Mutating an antibody against the Trp operon repressor

The target is the bacterial Trp operon repressor: MEDGWRKELIELFASAKTKVEIKELLSVLLTPKEYEELAKRWQIVKRLIEGVPQREIKKELGASIATVTRGSREIQYGNGTFQKFYKRLEVRQTR

The starting antibody Fv, with each chain numbered sequentially: VH: QVQLQQSGPGLVKPSQTLSLTCTVAGGPVIKIGVLWSWIRQPAGKGLEWIGRINFNGRTWYNPSLKSRVTISVDTSKNQFSLRLSSVTAEDTAVYYCARDYRGDPGVFLRMDVWGKGTTVTVSS VL: AIRMTQSPSSLSASVGDRVTITCQASQDVNEDLNWYQQKPGKAPKLLIYVANTLHTGVPSRFSGSGFGTDFTFTISSLQPEDIATYYCQQLYYADLTFGQGTKLEIK

Predicted starting complex, target first:
């Protein structure tokens, strides 16, 4: 994959200024199934951060064990990124 | 780094409520990605997990104890606590508090910091 | 409730021996399996989490493996300070069950 393509994708998302624009980008770039899976990945990550057992996450979300396990391992590589955004979104919800 | 200091009575009468407290030093009791557990061990026997609480106040309890257990957090004292109601001689054990830490890497929970234990005897 | 069965319940080995302890779950726990060491009169100490990852500061002679229902804990060369009781724990199901323990002694 060319480095220029990844950089341009980052610039595309960084250019969005509103939630509506983000929704439009996700809807255009992703198939409905891809969009659903991406949304579910954040729901899995939130529950993993909260300490929900993987079996309970599977039941709550209807996710495969493989998807839940991959979410756990991928957080391992994020160096605190998901925890940062979890906190940022929790602050917005409590306002 | 984080240390756990246990307190609470060592002797409790049958039918009373056992109350134990664990004071967190070297870090806040409320922190994203951290949970707090209670574990017990009867003399000469294995470990039994009692329950845990997360930073949002959600609790999980051992099904065999669930009807009698409450775990809570007191942020003003930087503590978390265990209450076990209607105790009998079968509740005699060493009680441990522990940190369920997610830390780097990832969300793989592990009990990486333990209190020294409190010996609790249930006797008339 | 999920049961965790360790084998053997006790064993004796000589310094330098390779020691193997197994943990069997009654249902699939994926890789959510931790190992702890408890020396007499002391609190348990974490050795291994997520089946095969050594906790910080744990000597490399300790290792773990497994997935699903069958897990193995190994000490590659037993040292005198390894006298302890060893516990597995599953964290896949909400009841966070410990195994019954394996008592390790030096011959």
């Amino acid at each position: 994959m060319e480095d220029g393509w990844r950089k341009e994708l980052i610039e595309l998302f960084a250019s969005a200024k509103t939630k509506v624009e983000i929704k439009e980008l996700l809807s255009v770039l992703l198939t409905p199934k891809e969009y659903e899976e991406l949304a579910k990945r954040w729901q899995i990550v939130k529950r993993l951060i909260e300490g929900v057992p993987q079996r309970e996450i599977k039941k709550e979300l209807g996710a495969s064990i493989a998807t839940v396990t991959r979410g756990s391992r991928e957080i391992q590589y994020g160096n605190g990124t998901f925890q940062k955004f979890y906190k940022r979104l929790e602050v917005r919800q409590t306002r | 780094q984080v240390q756990l200091q246990q307190s609470g009575p060592g002797l409790v009468k049958p039918s009373q409520t056992l109350s134990l407290t664990c004071t967190v030093a070297g870090g806040p009791v409320i922190k994203i990605g951290v949970l707090w557990s209670w574990i017990r061990q009867p003399a000469g026997k294995g470990l039994e997990w009692i329950g845990r609480i997360n930073f949002n106040g959600r609790t999980w309890y051992n099904p065999s104890l669930k009807s009698r257990v409450t775990i809570s957090v007191d942020t003003s004292k930087n503590q978390f606590s265990l209450r076990l109601s209607s105790v009998t001689a079968e509740d005699t054990a060493v009680y441990y508090c522990a940190r369920d830490y997610r830390g780097d890497p990832g969300v793989f929970l592990r009990m990486d910091v333990w209190g020294k234990g409190t010996t609790v005897t249930v006797s008339s | 409730a999920i049961r965790m069965t360790q084998s053997p319940s006790s064993l004796s080995a000589s310094v330098g021996d390779r020691v193997t302890i197994t943990c069997q779950a009654s249902q699939d726990v994926n890789e959510d399996l931790n190992w702890y060491q408890q020396k007499p009169g002391k609190a348990p100490k974490l050795l291994i989490y997520v089946a095969n990852t050594l906790h910080t500061g744990v000597p490399s002679r300790f290792s773990g493996s497994g997935f699903g229902t069958d897990f193995t804990f190994t000490i590659s060369s037993l040292q005198p300070e390894d006298i302890a009781t060893y516990y597995c724990q599953q964290l896949y199901y909400a009841d966070l069950t410990f195994g019954q323990g394996t008592k390790l002694e030096i011959k």

Every structure and binding outcome here comes from prediction, and none has been measured.

1. What would you expect heavy P105L and light Y92M to do to binding, if anything? Probably nothing, by the prediction, so the starting antibody remains the working design. Like the tyrosine, light M92 rests against target Q54 and R55 and keeps a backbone hydrogen bond to R55, which needs no aromatic ring. Heavy L105 only grazes the target, where the proline has no steady contact.

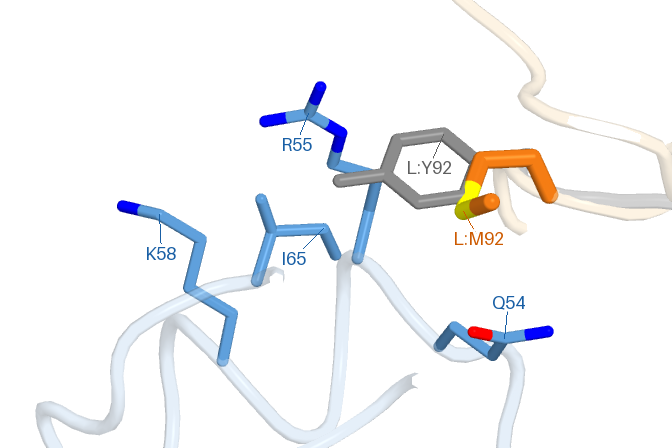
Light Y92M beside target Q54, R55, K58 and I65, with the old side chain gray, the new one orange and target residues blue. The close-ups each come from a single predicted structure, whose polar contacts are dashed; the text counts only contacts that most of the models share.

2. Suppose heavy N56R and F108S are present. Does the antibody become a poorer binder? No, it is predicted to be about as good, and neither is kept. Heavy 56 trades a hydrogen bond to target Y86 for packing on target E50 and a salt bridge to E90, while heavy 108 loses its contact with target S72 and R73. The gain and loss may cancel.

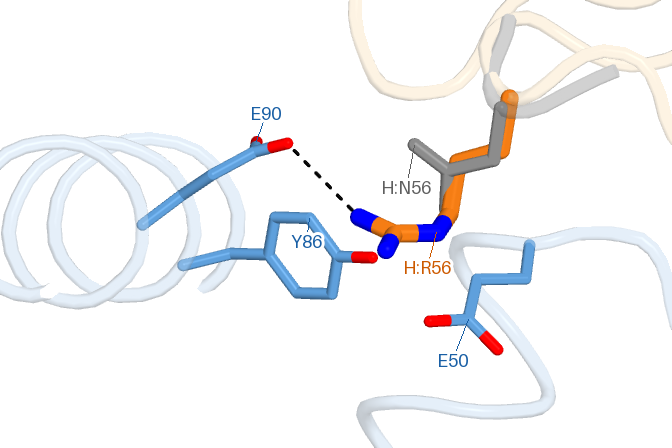
Heavy N56R with target E50, Y86 and E90.

3. True or false: a variant with heavy I32V and light D32E binds about as well as the working design? True, as modelled, and the working design stays. Both mutations preserve the local chemistry: valine still lies against target Y86 and K87, and glutamate still hydrogen-bonds to target Q54. Light E31 loses its salt bridge to target R73 at no evident cost.

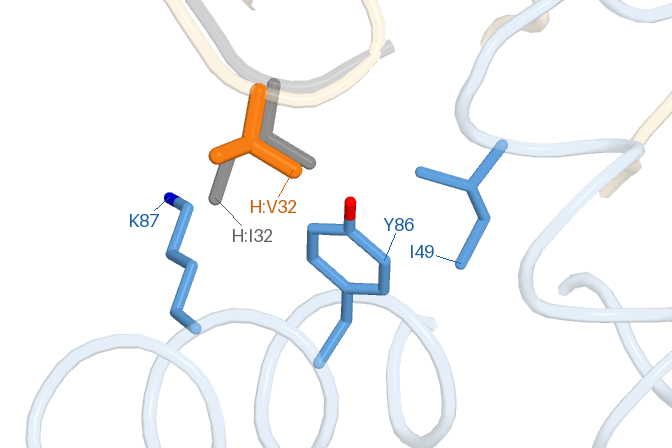
Heavy I32V with target I49, Y86 and K87.

4. What should heavy N54V and F108S, with light A94M, do to binding? They are predicted to weaken it greatly and are dropped. The variant cannot be placed reliably on the target, so any explanation is an inference. Valine cannot make the side-chain hydrogen bond from heavy N54 to the target E50 backbone, serine removes a ring from target S72 and R73, and methionine adds bulk near target P53.

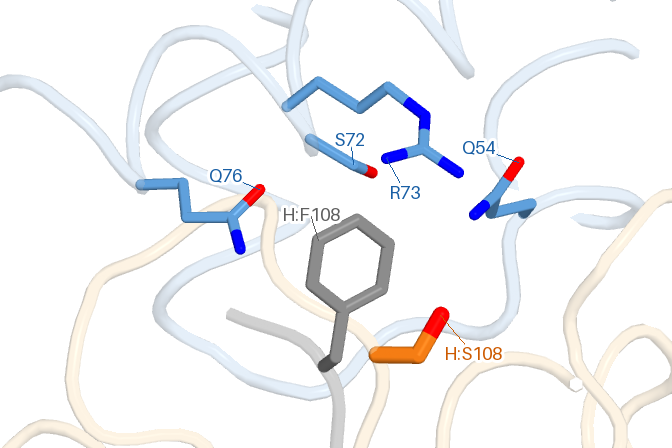
Heavy F108S, laid onto the working design's pose, with target Q54, S72, R73 and Q76.

5. Suppose the antibody carries heavy L35I and R52I with light Y92H. Is it a poorer binder? Yes, a far poorer one in the prediction, and the set is discarded. No trustworthy pose emerges. In the working design, heavy L35 touches target G51, heavy R52 hydrogen-bonds to that glycine's backbone, and light Y92 lies along target Q54 and R55. Isoleucine cannot replace the arginine's bond, though any of these mutations could contribute.

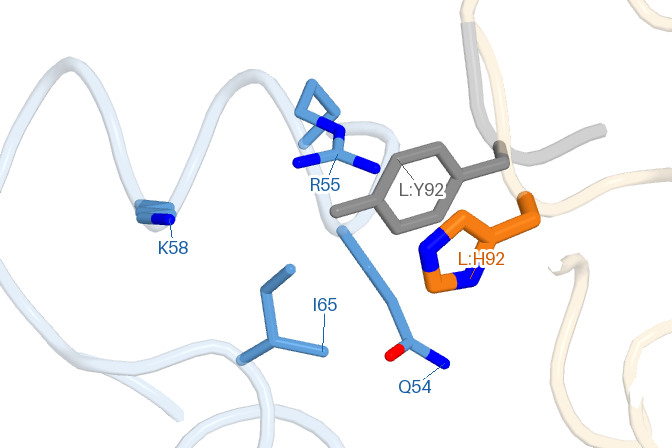
Light Y92H with target Q54, R55, K58 and I65.

6. Heavy W60I and L109E leave binding about the same: true or false? False; predicted binding is far worse, and both are rejected. Heavy W60 covers target G51, V52 and P53, and heavy L109 sits just within reach of G51. The new pose is uncertain, but this loop has no charged side chain, so it plausibly suits a broad ring and offers a nearby glutamate little.

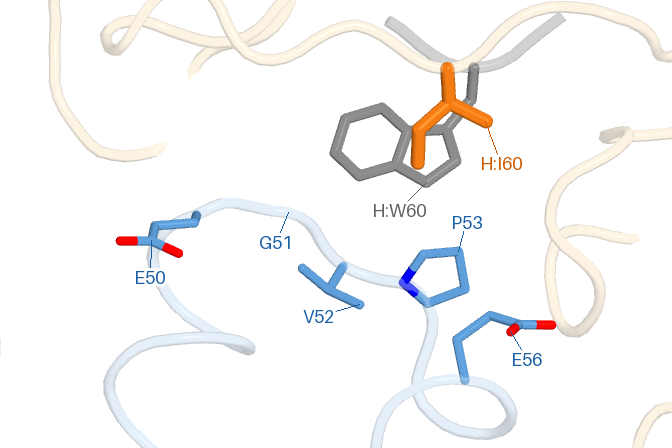
Heavy W60I with target E50, G51, V52, P53 and E56.

7. How would you expect heavy L35F and light N30D to affect binding? They probably weaken it, the prediction says, so the working design stands. No dependable pose shows why. Phenylalanine may crowd target G51 where the leucine fits, and aspartate brings a charge to the place where light N30 hydrogen-bonds to target T69.

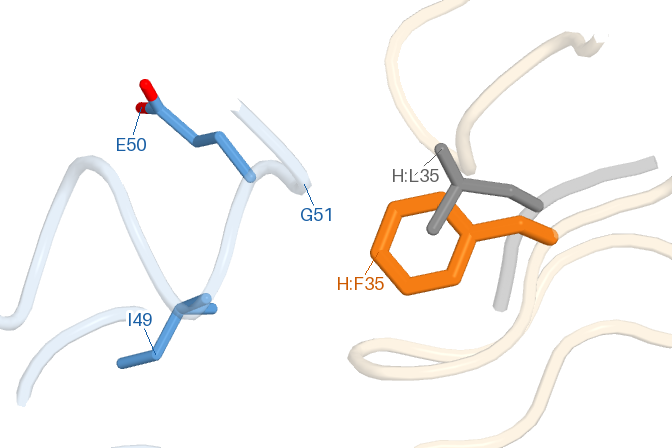
Heavy L35F with target I49, E50 and G51.

8. Imagine heavy L35W and F108E together with light D32S and Y92N. Is this a poorer binder? Yes, it is computed to be much poorer and is set aside. With no credible pose, only the old contacts offer clues. Tryptophan adds bulk at target G51, the rings against target S72, R73, Q54 and R55 disappear, and serine may be too short to reach target Q54 as light D32 does.

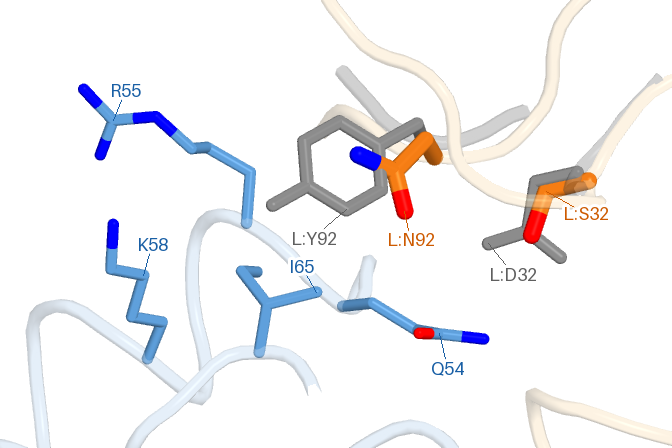
Light Y92N and D32S, laid onto the working design's pose, with target Q54, R55, K58 and I65.

9. True or false: a variant with heavy I32Q and F55V plus light N30D matches the working design? False; it is predicted to bind far worse and goes no further. Its placement is unresolved. Heavy I32 and F55 together cover target I49, E50, Y86 and K87, so a polar glutamine and a small valine may undo useful hydrophobic packing. Light N30D, beside target T69, also appears in round 7 and may share the blame.

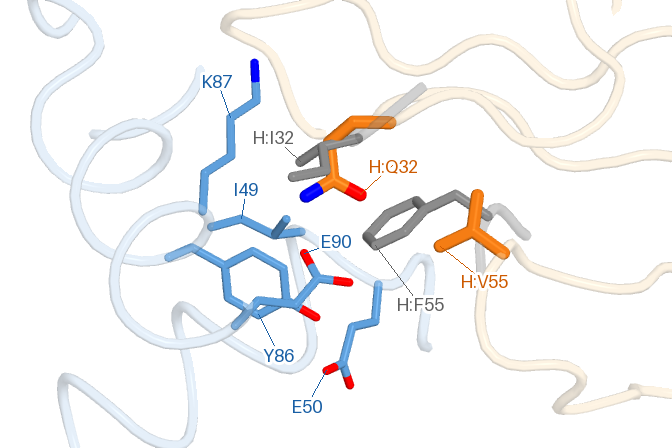
Heavy I32Q and F55V with target I49, E50, Y86, K87 and E90.

10. What do you expect from heavy N56K and light Y93A? They are predicted to strengthen binding, and both join the working design. Lysine exchanges the hydrogen bond to target Y86 for salt bridges to target E50 and E90, a plausible match of charges. Alanine gives up most of the packing on target R55, which now hydrogen-bonds to light Q27, and heavy D104 gains a bond to the target G80 backbone. Neither mutation can take the credit alone.

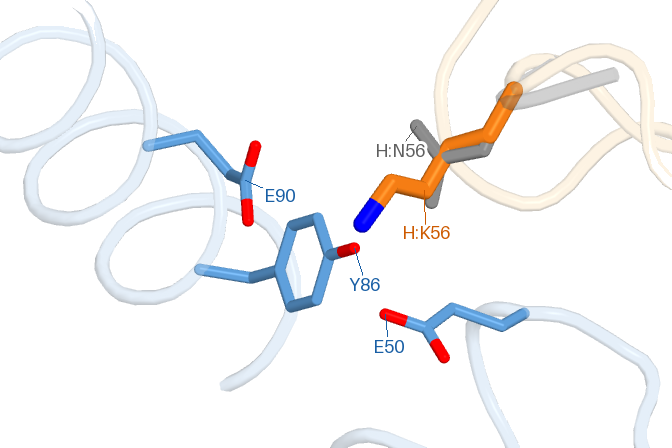
Heavy N56K with target E50, Y86 and E90.

11. Suppose heavy G57L and R102Q are added with light L91W. Does the antibody become a poorer binder? No, a better one as modelled, and all three carry forward. Heavy R102 by now only brushes target L48 and I49, whereas glutamine hydrogen-bonds to the L48 backbone. Heavy 57 still lacks steady contact, and light 91 still just skims target P53. Elsewhere, the heavy V107 backbone gains a bond to target Q76, while contacts with target G51 and G80 lapse, so the gain is only partly explained.

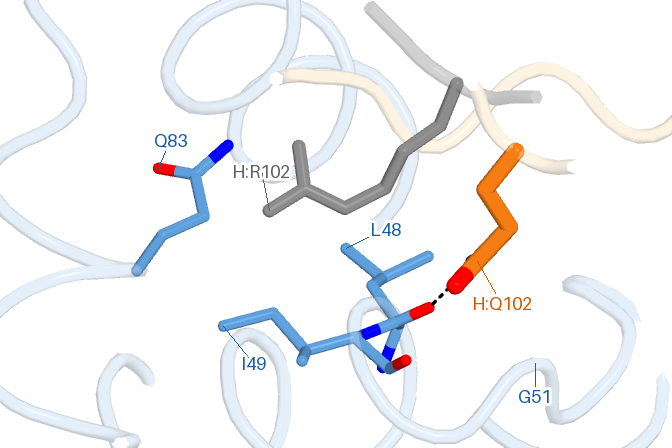
Heavy R102Q with target L48, I49, G51 and Q83.

12. Heavy R52I and Q102E with light D95N make little difference: true or false? False; computed binding is far worse, and none is adopted. No convincing pose is found. Glutamate lacks the amide donor that heavy Q102 probably offers the target L48 backbone, and asparagine cannot keep the salt bridge from light D95 to target R55. Heavy R52I, near target G51 and P53, is a suspect as in round 5.

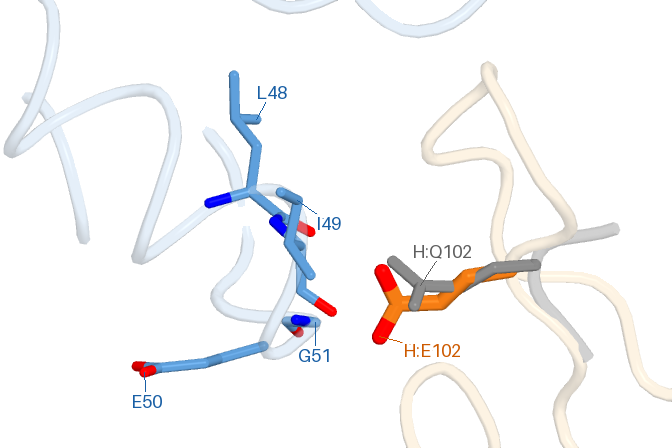
Heavy Q102E, laid onto the working design's pose, with target L48, I49, E50 and G51.

13. What would heavy K56N, Y101N and P105K, with light W91L, do to binding? Probably nothing, according to the prediction, so the working design is unchanged. Heavy 56 loses its salt bridges to target E50 and E90, and the other mutated positions make little or no contact before or after. Heavy R52 and W60 regain target G51, and heavy Q102 bonds to the target I49 backbone, which may compensate.

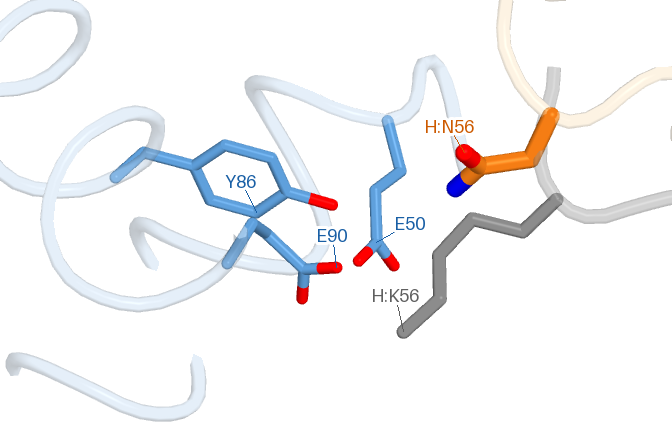
Heavy K56N with target E50, Y86 and E90.

14. Suppose heavy K56I, R58Y and F108H are present. Is the binder poorer? Yes, far poorer by prediction, and they are left behind. Isoleucine still touches target E50 but cannot form salt bridges with it or E90, and tyrosine loses the arginine's bridges to target E56 and E60. Histidine swaps packing on target Q76 and Y77 for a hydrogen bond to Q76. Since round 13 tolerates losing the lysine, removing both positive charges from this acidic surface may be what matters.

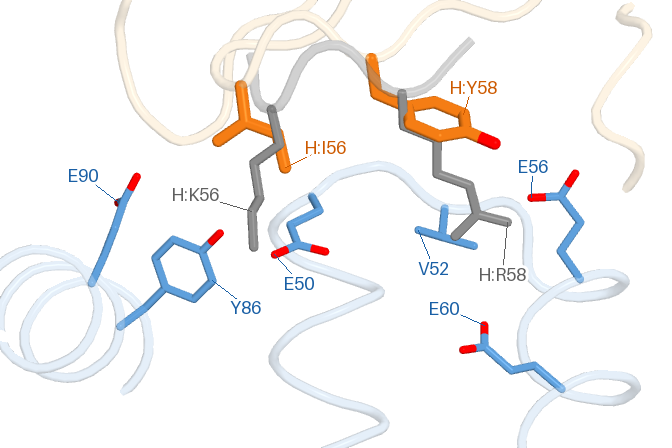
Heavy K56I and R58Y with target E50, V52, E56, E60, Y86 and E90.

15. True or false: a variant with heavy I32M and light D32A, A94S and L96F binds about as well as the working design? False; it is predicted to bind better and becomes the working design. The longer, flexible methionine keeps target Y86 and K87 and also reaches I49 and Q83. Serine turns a faint contact with target E56 into a hydrogen bond, alanine gives up a bond to target Q54, and light 96 stays out of steady contact. Heavy R52 and W60 recover target G51, while light D95 loses its bridge to target R55. The gains appear to outweigh the losses.

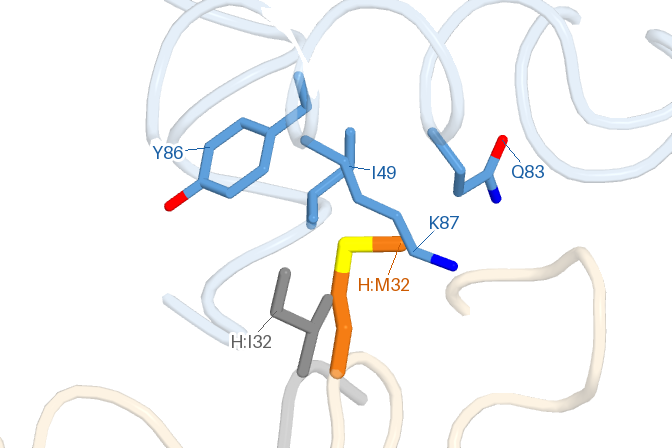
Heavy I32M with target I49, Q83, Y86 and K87.

16. What would you expect heavy K56N with light A93Y and S94A to do? These returns to the starting residues are predicted to weaken binding and are not kept. The salt bridges to target E50 and E90 vanish, as does the serine's bond to target E56. A restored hydrogen bond to target Y86 and packing on target R55 apparently do not make up the difference.

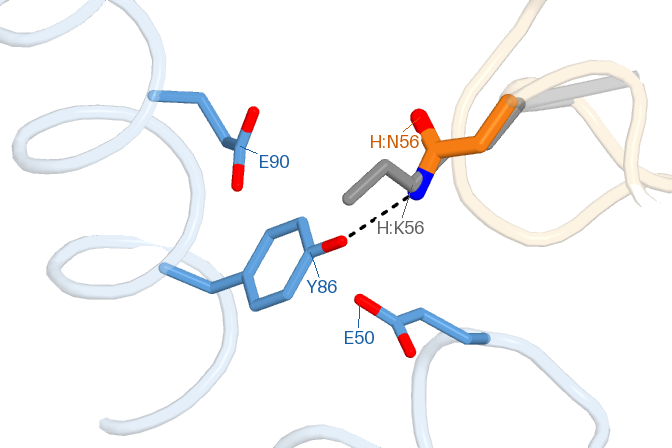
Heavy K56N beside target E50, Y86 and E90.

17. Suppose heavy F55W and Q102I come with light D95F. Does the antibody become a poorer binder? Yes, as modelled, and the working design stays. Tryptophan holds target Y86 but loses the phenylalanine's packing on I49 and E50, suggesting a poorer fit for the larger ring. Isoleucine leans on target I49 in place of the bond to the L48 backbone, and light 95 loses its slight contact with target R55.

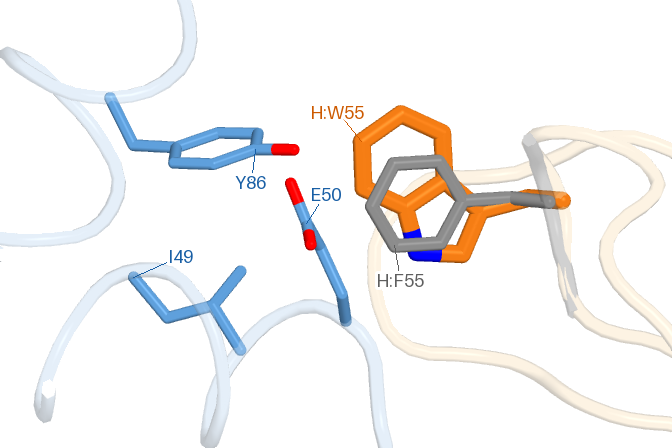
Heavy F55W with target I49, E50 and Y86.

The best design overall comes from round 15: VH: QVQLQQSGPGLVKPSQTLSLTCTVAGGPVIKMGVLWSWIRQPAGKGLEWIGRINFKLRTWYNPSLKSRVTISVDTSKNQFSLRLSSVTAEDTAVYYCARDYQGDPGVFLRMDVWGKGTTVTVSS VL: AIRMTQSPSSLSASVGDRVTITCQASQDVNEALNWYQQKPGKAPKLLIYVANTLHTGVPSRFSGSGFGTDFTFTISSLQPEDIATYYCQQWYASDFTFGQGTKLEIK

It carries heavy I32M, N56K, G57L and R102Q, and light D32A, L91W, Y93A, A94S and L96F. It is predicted to bind far better than the start, with moderate confidence in the modelled interface.

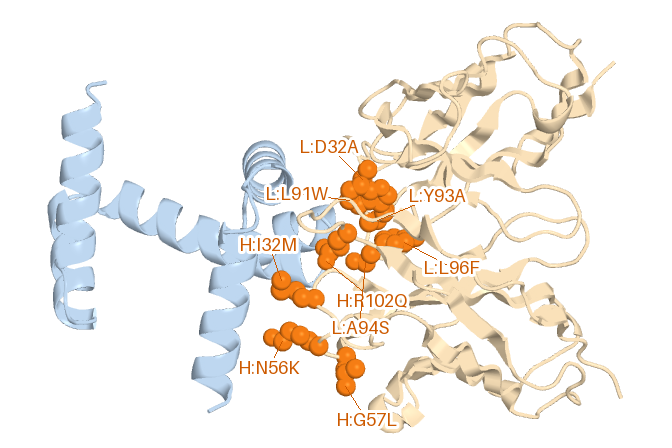
The final complex, with the target pale blue, the antibody pale orange and side chains that differ from the start as orange spheres.

What does this target want from a binder? Mutations always come in groups here, so preferences at single positions are inferences. The predictions favor hydrophobic cover for target I49, Y86 and K87, from methionine at heavy 32 and phenylalanine at heavy 55. Along target L48 to P53, they favor hydrogen-bond donors facing the backbone (heavy R52, N54 and Q102), with heavy L35 and W60 packed against the loop. The acidic target residues E50, E56 and E90 suit positive charges at heavy 56 and 58 and a hydroxyl at light 94. Heavy V107 and F108 supply nonpolar contact with the target helix from S72 to Q76. Light 92 holds target Q54 and R55 through its backbone and a sizeable side chain, with methionine tolerated in place of tyrosine.

The predictions disfavor sets of mutations that remove those donors, strip both positive charges, put aromatic bulk at heavy 35, shrink heavy W60 or resize heavy F55. Every variant with a new negative charge at heavy 102, 108 or 109 or at light 30 is also predicted to bind worse.